# Designing a minibinder against alanine racemase

The target is alanine racemase from Flavobacteriales, an enzyme that interconverts L- and D-alanine; the sequence here may represent a single domain. The site comprises an exposed β-strand edge, a neighboring helix and a patch of basic residues. All structures and binding changes are computed by a model that assesses predicted interfaces, and none is measured.

Target sequence: MQSNWWKINPKTHIDTPFLAVYSERMKFNIEKLIASVHGDTQRLRPHIKTHKIGQVLDLFKKYKIDKVKCATIAEAELSAMHHISDVLLAYQPVGPKCNRWIQLIKKYPKTHFSTIVDSIEVAEKLAILAQENNLTLNIYLDINTGMNR

Starting binder, 93 residues: GKKRKIPKEKFEKTKKEAKKRFYEAADKIKNEKAKKALKEAADILVKLPGPVKMHVRFVDSDESVDETIALKPIIKKNGKVKVEIDIIEEEDN

Predicted structure:
């Protein structure tokens, strides 16, 4: 069921500019996500984008969503700065990004970080760097099996 | 506080045991693509230096997760390593 979430409630006086309307939209979307898992927020790992990250992360924490995924190391760092417990980099870091990733993990030891890898060369480079920094490497291999029902 | 380092020799023994358990789990899977991929993940794990936690997720073409098999080394007090196999469901957004 779609709703007209973009419309301002005519009974609510909006003295605050565009930000107040934006905040209600974000709350509605988060509540819809929580409803989709019947309140079990531990099943959620929403995708984080830089332009939304500060306000959205604070709302996620308020709603007890503590797992996120993101596309850049900068987004992963900002998530850790906002005390998100579990951050997945849904992008394979290559080249100099491998060291940047390891240094991020080292900088935020209270945050669980993981990344997707899809080549042995990247996995080896990350593992060597993690070992040199006394870290355990956490990686995901996604396998597309076509096992939809 | 930092966790204690695990000696290099123990990590290598752990990975060999994990590979064995990956192969045992893979032999129970009927889907040939998934079986092959899990065995390849096990082969990768043995080649990686140091402690690594590797998760294998089965996803469909729409990036929905059908099943996640997590292989988690647990170091027991006697120095032996247990590899747990978990089935995990997560919603992708």
């Amino acid at each position: 069921m779609q709703s007209n979430w973009w419309k301002i409630n005519p009974k609510t006086h909006i003295d605050t500019p565009f930000l107040a309307v934006y905040s209600e939209r974000m709350k509605f979307n988060i509540e819809k996500l929580i409803a989709s898992v019947h309140g079990d927020t531990q099943r959620l790992r929403p995708h984080i984008k830089t332009h939304k990250i500060g306000q959205v992360l604070d709302l996620f924490k308020k709603y007890k969503i503590d797992k996120v995924k993101c596309a850049t190391i900068a987004e992963a760092e900002l998530s850790a700065m906002h005390h998100i417990s579990d951050v997945l980099l849904a992008y394979q870091p290559v080249g100099p990004k491998c060291n940047r990733w390891i240094q991020l993990i080292k900088k935020y030891p209270k945050t669980h970080f993981s990344t997707i890898v899809d080549s042995i060369e990247v996995a080896e480079k990350l593992a060597i760097l993690a070992q040199e920094n006394n870290l355990t490497l956490n990686i995901y291999l996604d396998i597309n099996t076509g096992m939809n029902r | 506080g930092k966790k204690r380092k695990i000696p290099k020799e123990k990590f290598e023994k752990t990975k060999k045991e994990a590979k064995k358990r990956f192969y045992e789990a893979a032999d129970k899977i009927k889907n040939e693509k998934a079986k092959k991929a899990l065995k390849e993940a096990a082969d990768i794990l043995v080649k990686l230096p140091g402690p690594v936690k590797m998760h294998v997720r089965f996803v469909d073409s729409d990036e929905s997760v059908d099943e996640t098999i997590a292989l988690k080394p647990i170091i027991k007090k006697n120095g032996k390593v247990k590899v747990e196999i978990d089935i995990i469901e997560e919603e992708d957004n």

The binder's first strand, V52 to V59, pairs with the target backbone from L137 to T145. Its second helix and the following loop cover nearby side chains, while its acidic tail meets target R43, R45 and K69. Each candidate is made from the parent, the best design so far, and compared with it.

## Candidate 1: L48D

Binder loop residue L48 rests against A123, E124 and A127 on a target helix. With aspartate here, predicted binding is reduced, and no reliable pose emerges. The replacement probably sacrifices nonpolar packing while bringing a negative charge near E124.

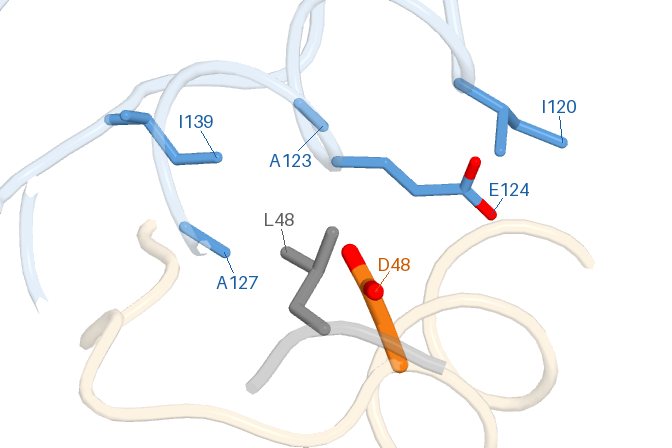
L48D beside target A123, E124 and A127, with the old side chain gray, the new one orange and target residues blue. These views use one predicted model apiece and draw its polar contacts as dashes; some don't hold up in repeat predictions, and the text doesn't count them.

## Candidate 2: K33S and D60W

K33, in the binder's second helix, has no lasting target contact, while loop residue D60 touches and hydrogen-bonds to target N148. The pair is predicted to diminish binding, and the binder's placement becomes uncertain. Losing that hydrogen bond could matter, as could serine's weaker preference for helices.

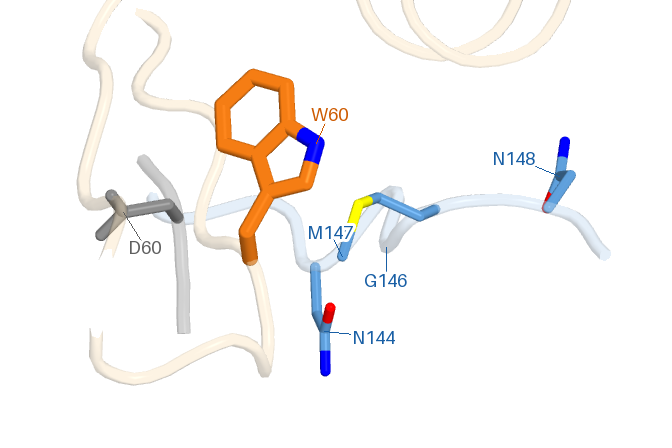
D60W near target N144, M147 and N148.

## Candidate 3: P49V and N93S

Binder loop residue P49 lies against target A127 and I128, and terminal N93 only grazes the region around target P46. This candidate is inferior by the score and lacks a dependable pose. Proline may hold the loop in a useful shape, but its effect cannot be separated from the terminal replacement.

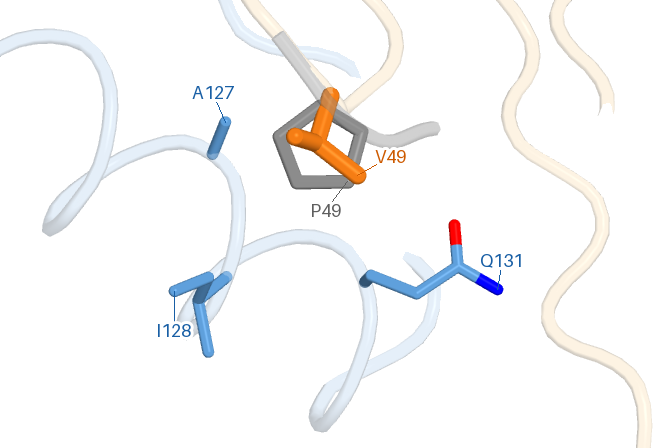
P49V with target A127, I128 and Q131.

## Candidate 4: V56E and D92Y

V56, on the binder's first strand, contacts target I143, and D92 in the tail forms a salt bridge with target K69. Predicted binding is reduced, with no convincing arrangement of the complex. Either a charge beside isoleucine or the loss of the salt bridge could be responsible.

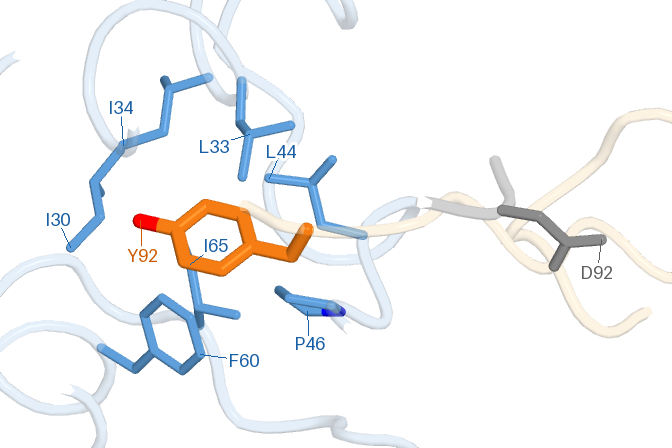
D92Y laid onto the parent's pose, near target L33, L44 and P46.

## Candidate 5: I44M

From the binder's second helix, I44 touches target I120. Methionine leaves predicted binding essentially unchanged, so the parent stays. M44 still reaches I120, although the pose shifts and binder N31 and M54 lose contact with target M147 and L141, respectively. Either hydrophobic side chain seems adequate here.

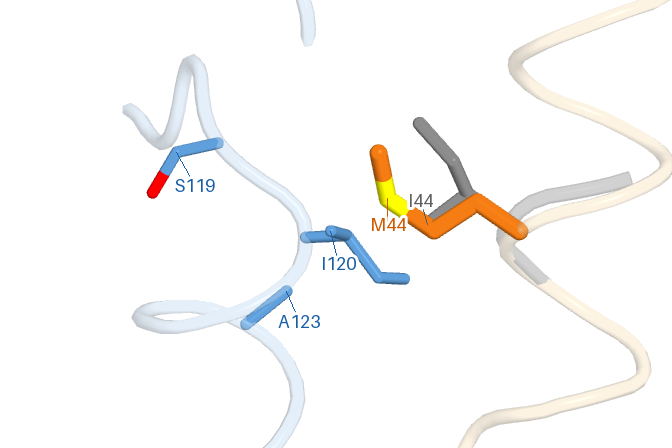
I44M beside target S119, I120 and A123.

## Candidate 6: V56R

Binder V56, which sits against target I143, is now replaced alone. Arginine is predicted to diminish binding, and the model cannot place the binder with confidence. A long, charged side chain probably suits this nonpolar surface less well than compact, strand-favoring valine.

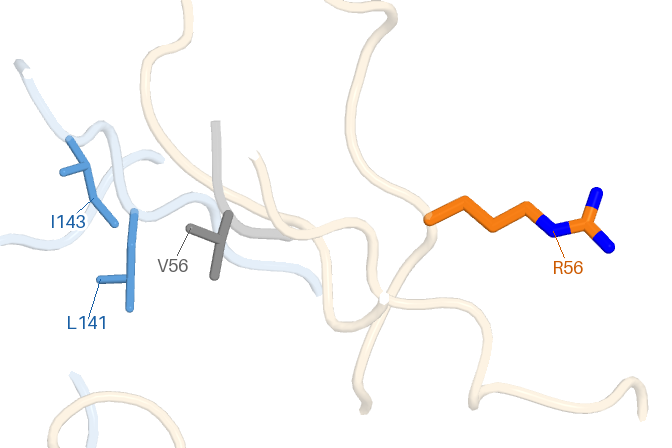
V56R laid onto the parent's pose, with target L141 and I143.

## Candidate 7: H55Y

H55, in the binder's first strand, makes backbone hydrogen bonds with target I139 and L141 and leans on Y140. With tyrosine, predicted binding is improved. Y55 keeps these interactions and also reaches target H112, although binder N31 and M54 lose their respective contacts with target M147 and L141. The larger ring probably covers the target's sheet more fully. This candidate becomes the parent.

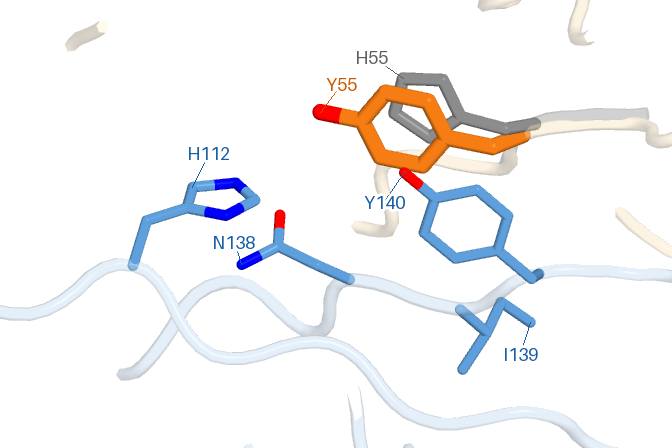
H55Y among target H112, N138, I139 and Y140.

## Candidate 8: D62K and E89K

Binder loop residue D62 has no persistent target partner, and E89, in the third strand, only brushes target Q42 and R43. Together the replacements are predicted to boost binding greatly.

K89 hydrogen-bonds to target S36, lies against S36, V37 and L44, and pairs its backbone with R43 and R45. Binder E91 gives up its V37 contact and backbone bond to R43, and E90 loses its salt bridge to R45, suggesting that the strand slides into a new register. Elsewhere, binder N31 gains a hydrogen bond to the target T145 backbone, M54 regains target L141, and Y55 adds packing against target I139.

K62 makes no stable contact, but neither replacement is tested alone, so the gain belongs to the pair. Both join Y55 in the new parent.

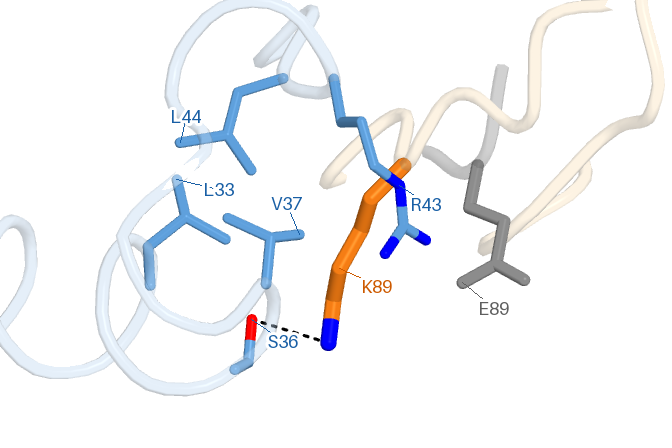
E89K with the old binder laid onto the new pose, near target S36, V37, R43 and L44.

## Candidate 9: N31T

Binder loop residue N31 hydrogen-bonds to the backbone of target T145. Predicted binding is about the same with threonine, and the parent is retained. T31 scarcely reaches T145, while binder K3 picks up a contact with target N134. The hydrogen bond may contribute little, or its loss may be offset.

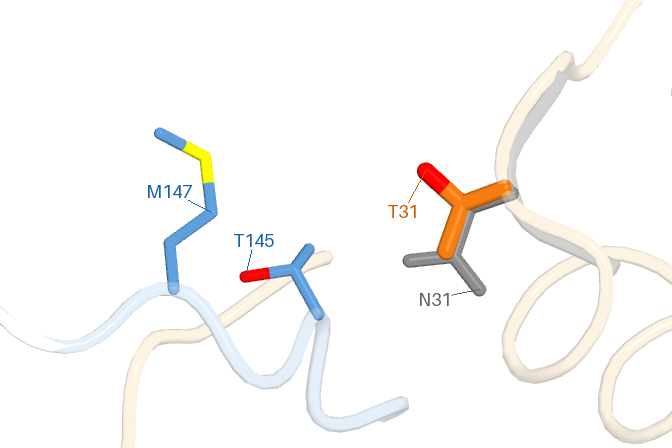
N31T near target T145 and M147.

## Candidate 10: L48K and E90Y

Binder L48 contacts target A123 and E124, while third-strand E90 touches target R45 and forms a salt bridge with K69. The candidate is far inferior by the score, and its pose is unresolved. Together with L48D, this suggests that position 48 prefers leucine to either charge, though removing the salt bridge could also explain the decline.

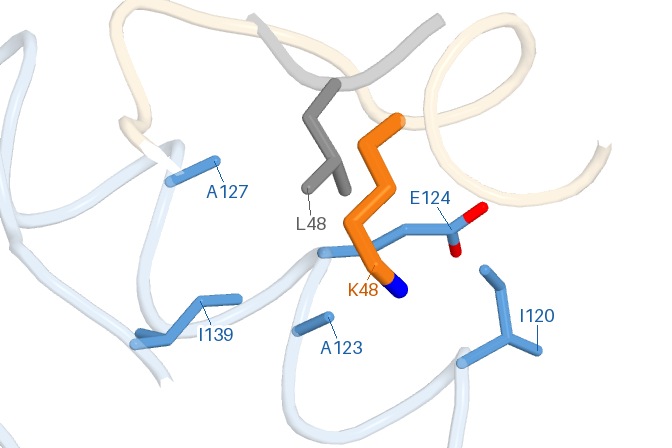
L48K beside target A123, E124 and A127.

## Candidate 11: V56N

In the parent, binder V56 still meets target I143. Asparagine sharply reduces predicted binding and yields no trustworthy pose. Because asparagine is neutral, charge alone cannot explain the results here. Glutamate, arginine and asparagine are all polar, which points to a need for hydrophobic packing.

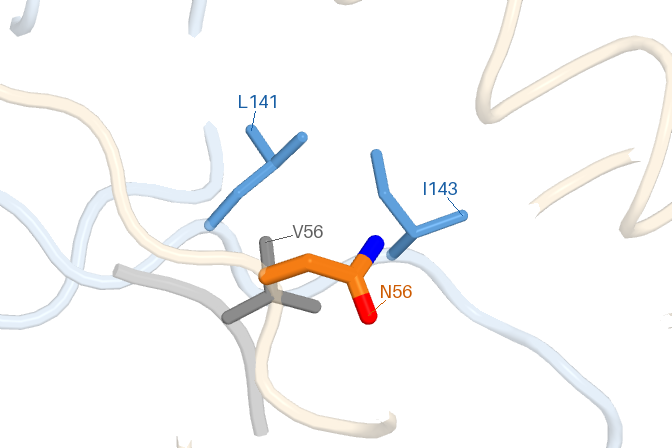
V56N with target L141 and I143.

## Candidate 12: F11V and R57I

F11, in the binder's first helix, skims target Q131. First-strand R57 lies along target Y140, forms a salt bridge with D142, and bonds through its backbone to L141 and I143. Predicted binding is greatly reduced. In a shifted pose, I57 touches target I116 and Y140 but loses the salt bridge and the I143 bond, while V11 has no regular target partner. The hydrogen bonds from binder N31 to target T145 and Y55 to H112 also disappear. These losses are plausible causes, but the smaller V11 might also loosen the binder's fold.

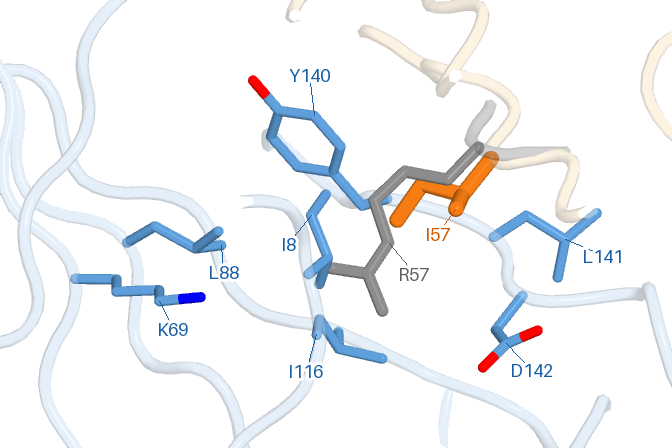
R57I among target K69, I116, Y140 and D142.

## Candidate 13: L38W

L38 projects from the binder's second helix onto target I143. Tryptophan is predicted to diminish binding substantially. W38 hardly meets I143, and contacts rearrange elsewhere: binder V59 trades target D142 for N144, and binder N31 loses its hydrogen bond. The bulky ring probably cannot fit where leucine does.

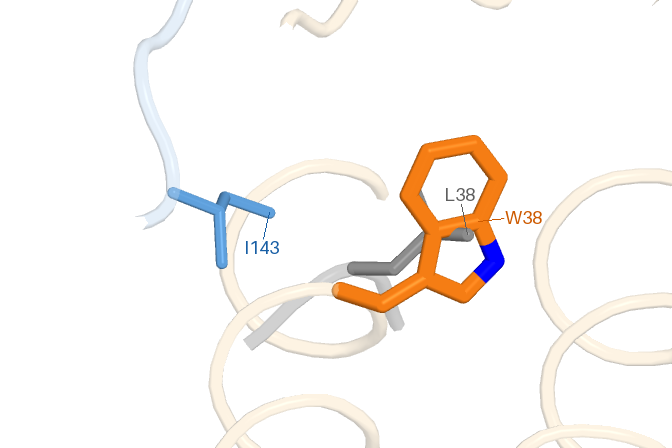
L38W beside target I143.

## Candidate 14: I87Q

I87, on the binder's third strand, touches target R43 and hydrogen-bonds to it through the binder backbone. Predicted binding is effectively unchanged, and the replacement is not kept. Q87 preserves both interactions, suggesting that they depend little on the side chain.

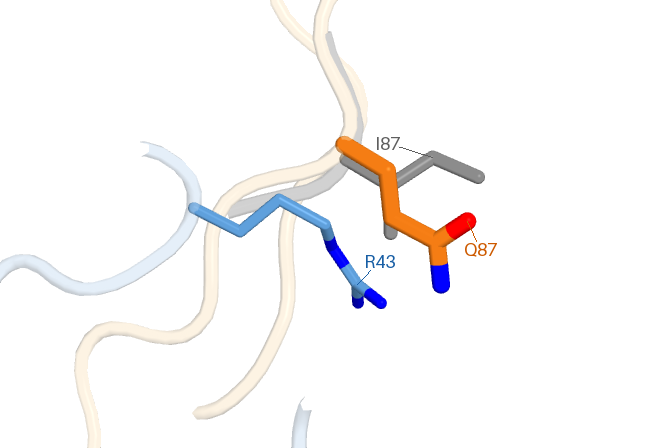
I87Q beside target R43.

## Candidate 15: P51A and Y55P

Binder loop residue P51 contacts target T136 and pairs with the L137 backbone. Binder Y55 hydrogen-bonds to target H112, covers N138 to Y140, and pairs with I139 and L141. The replacements strongly reduce predicted binding, leaving no credible pose. Proline lacks the amide hydrogen used in strand pairing, so disruption at position 55 is plausible, although P51A may contribute.

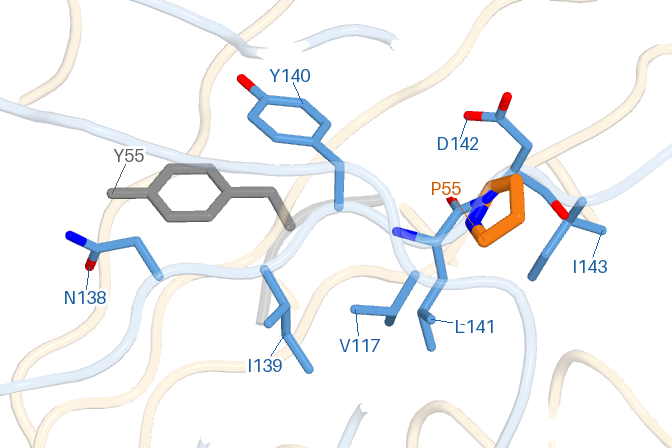
Y55P laid onto the parent's pose, along target I139, Y140 and L141.

## Candidate 16: A41V

A41, in the binder's second helix, makes only glancing contact with target L141. Valine proves far inferior by the score. V41 does pack against L141, but binder L38 loses target I143, N31 loses T145, and Y55 loses N138. Binder E90 and E91 resume contacts seen in the starting design. The added bulk probably displaces the helix, gaining a local contact at the expense of the wider fit.

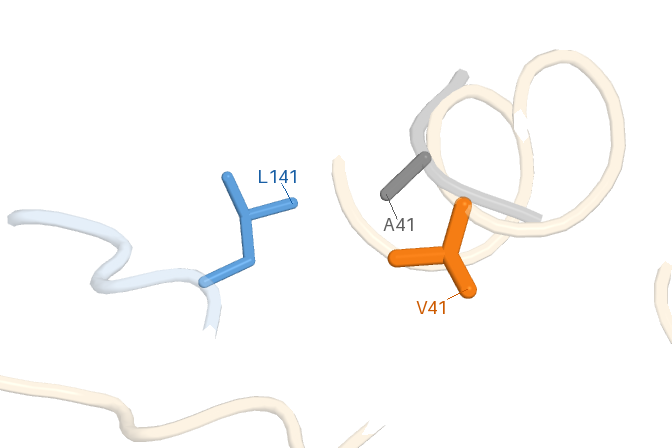
A41V beside target L141.

## The final design

The best design is candidate 8, carrying H55Y, D62K and E89K. Its predicted binding is greatly improved over the start, and its interface is modelled with confidence.

Final sequence: GKKRKIPKEKFEKTKKEAKKRFYEAADKIKNEKAKKALKEAADILVKLPGPVKMYVRFVDSKESVDETIALKPIIKKNGKVKVEIDIIKEEDN

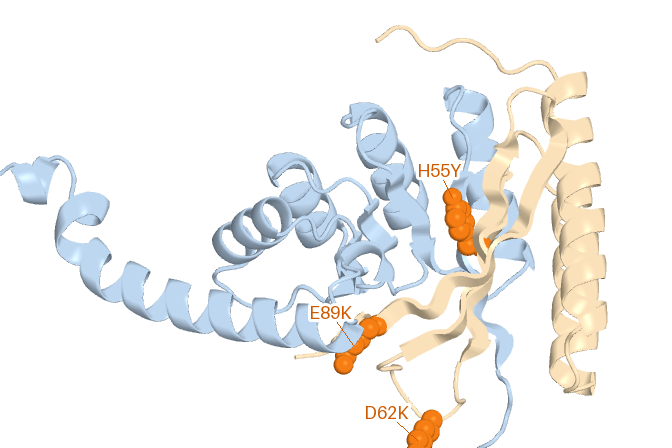
The final complex, with the target pale blue, the binder pale orange and the side chains changed by H55Y, D62K and E89K as orange spheres.

## What this target wants from a binder

The predictions favor a binder strand paired along target L137 to T145, with tyrosine at 55 reaching target H112 and Y140, and hydrophobic valine at 56 against I143. Around it, they favor leucine at binder positions 38 and 48 and small alanine at 41. Lysines at 62 and 89 are favored as a pair, with the third strand bonding to target R43 and R45. The salt bridges from binder R57 to target D142, and from E90 and D92 to K69, look worth keeping, though the evidence comes only from paired replacements.

Binder positions 31, 44 and 87 tolerate the alternatives tried. The predictions argue against polar side chains at 56, aspartate and possibly lysine at 48, extra bulk at 38 or 41, and probably proline within the pairing strand.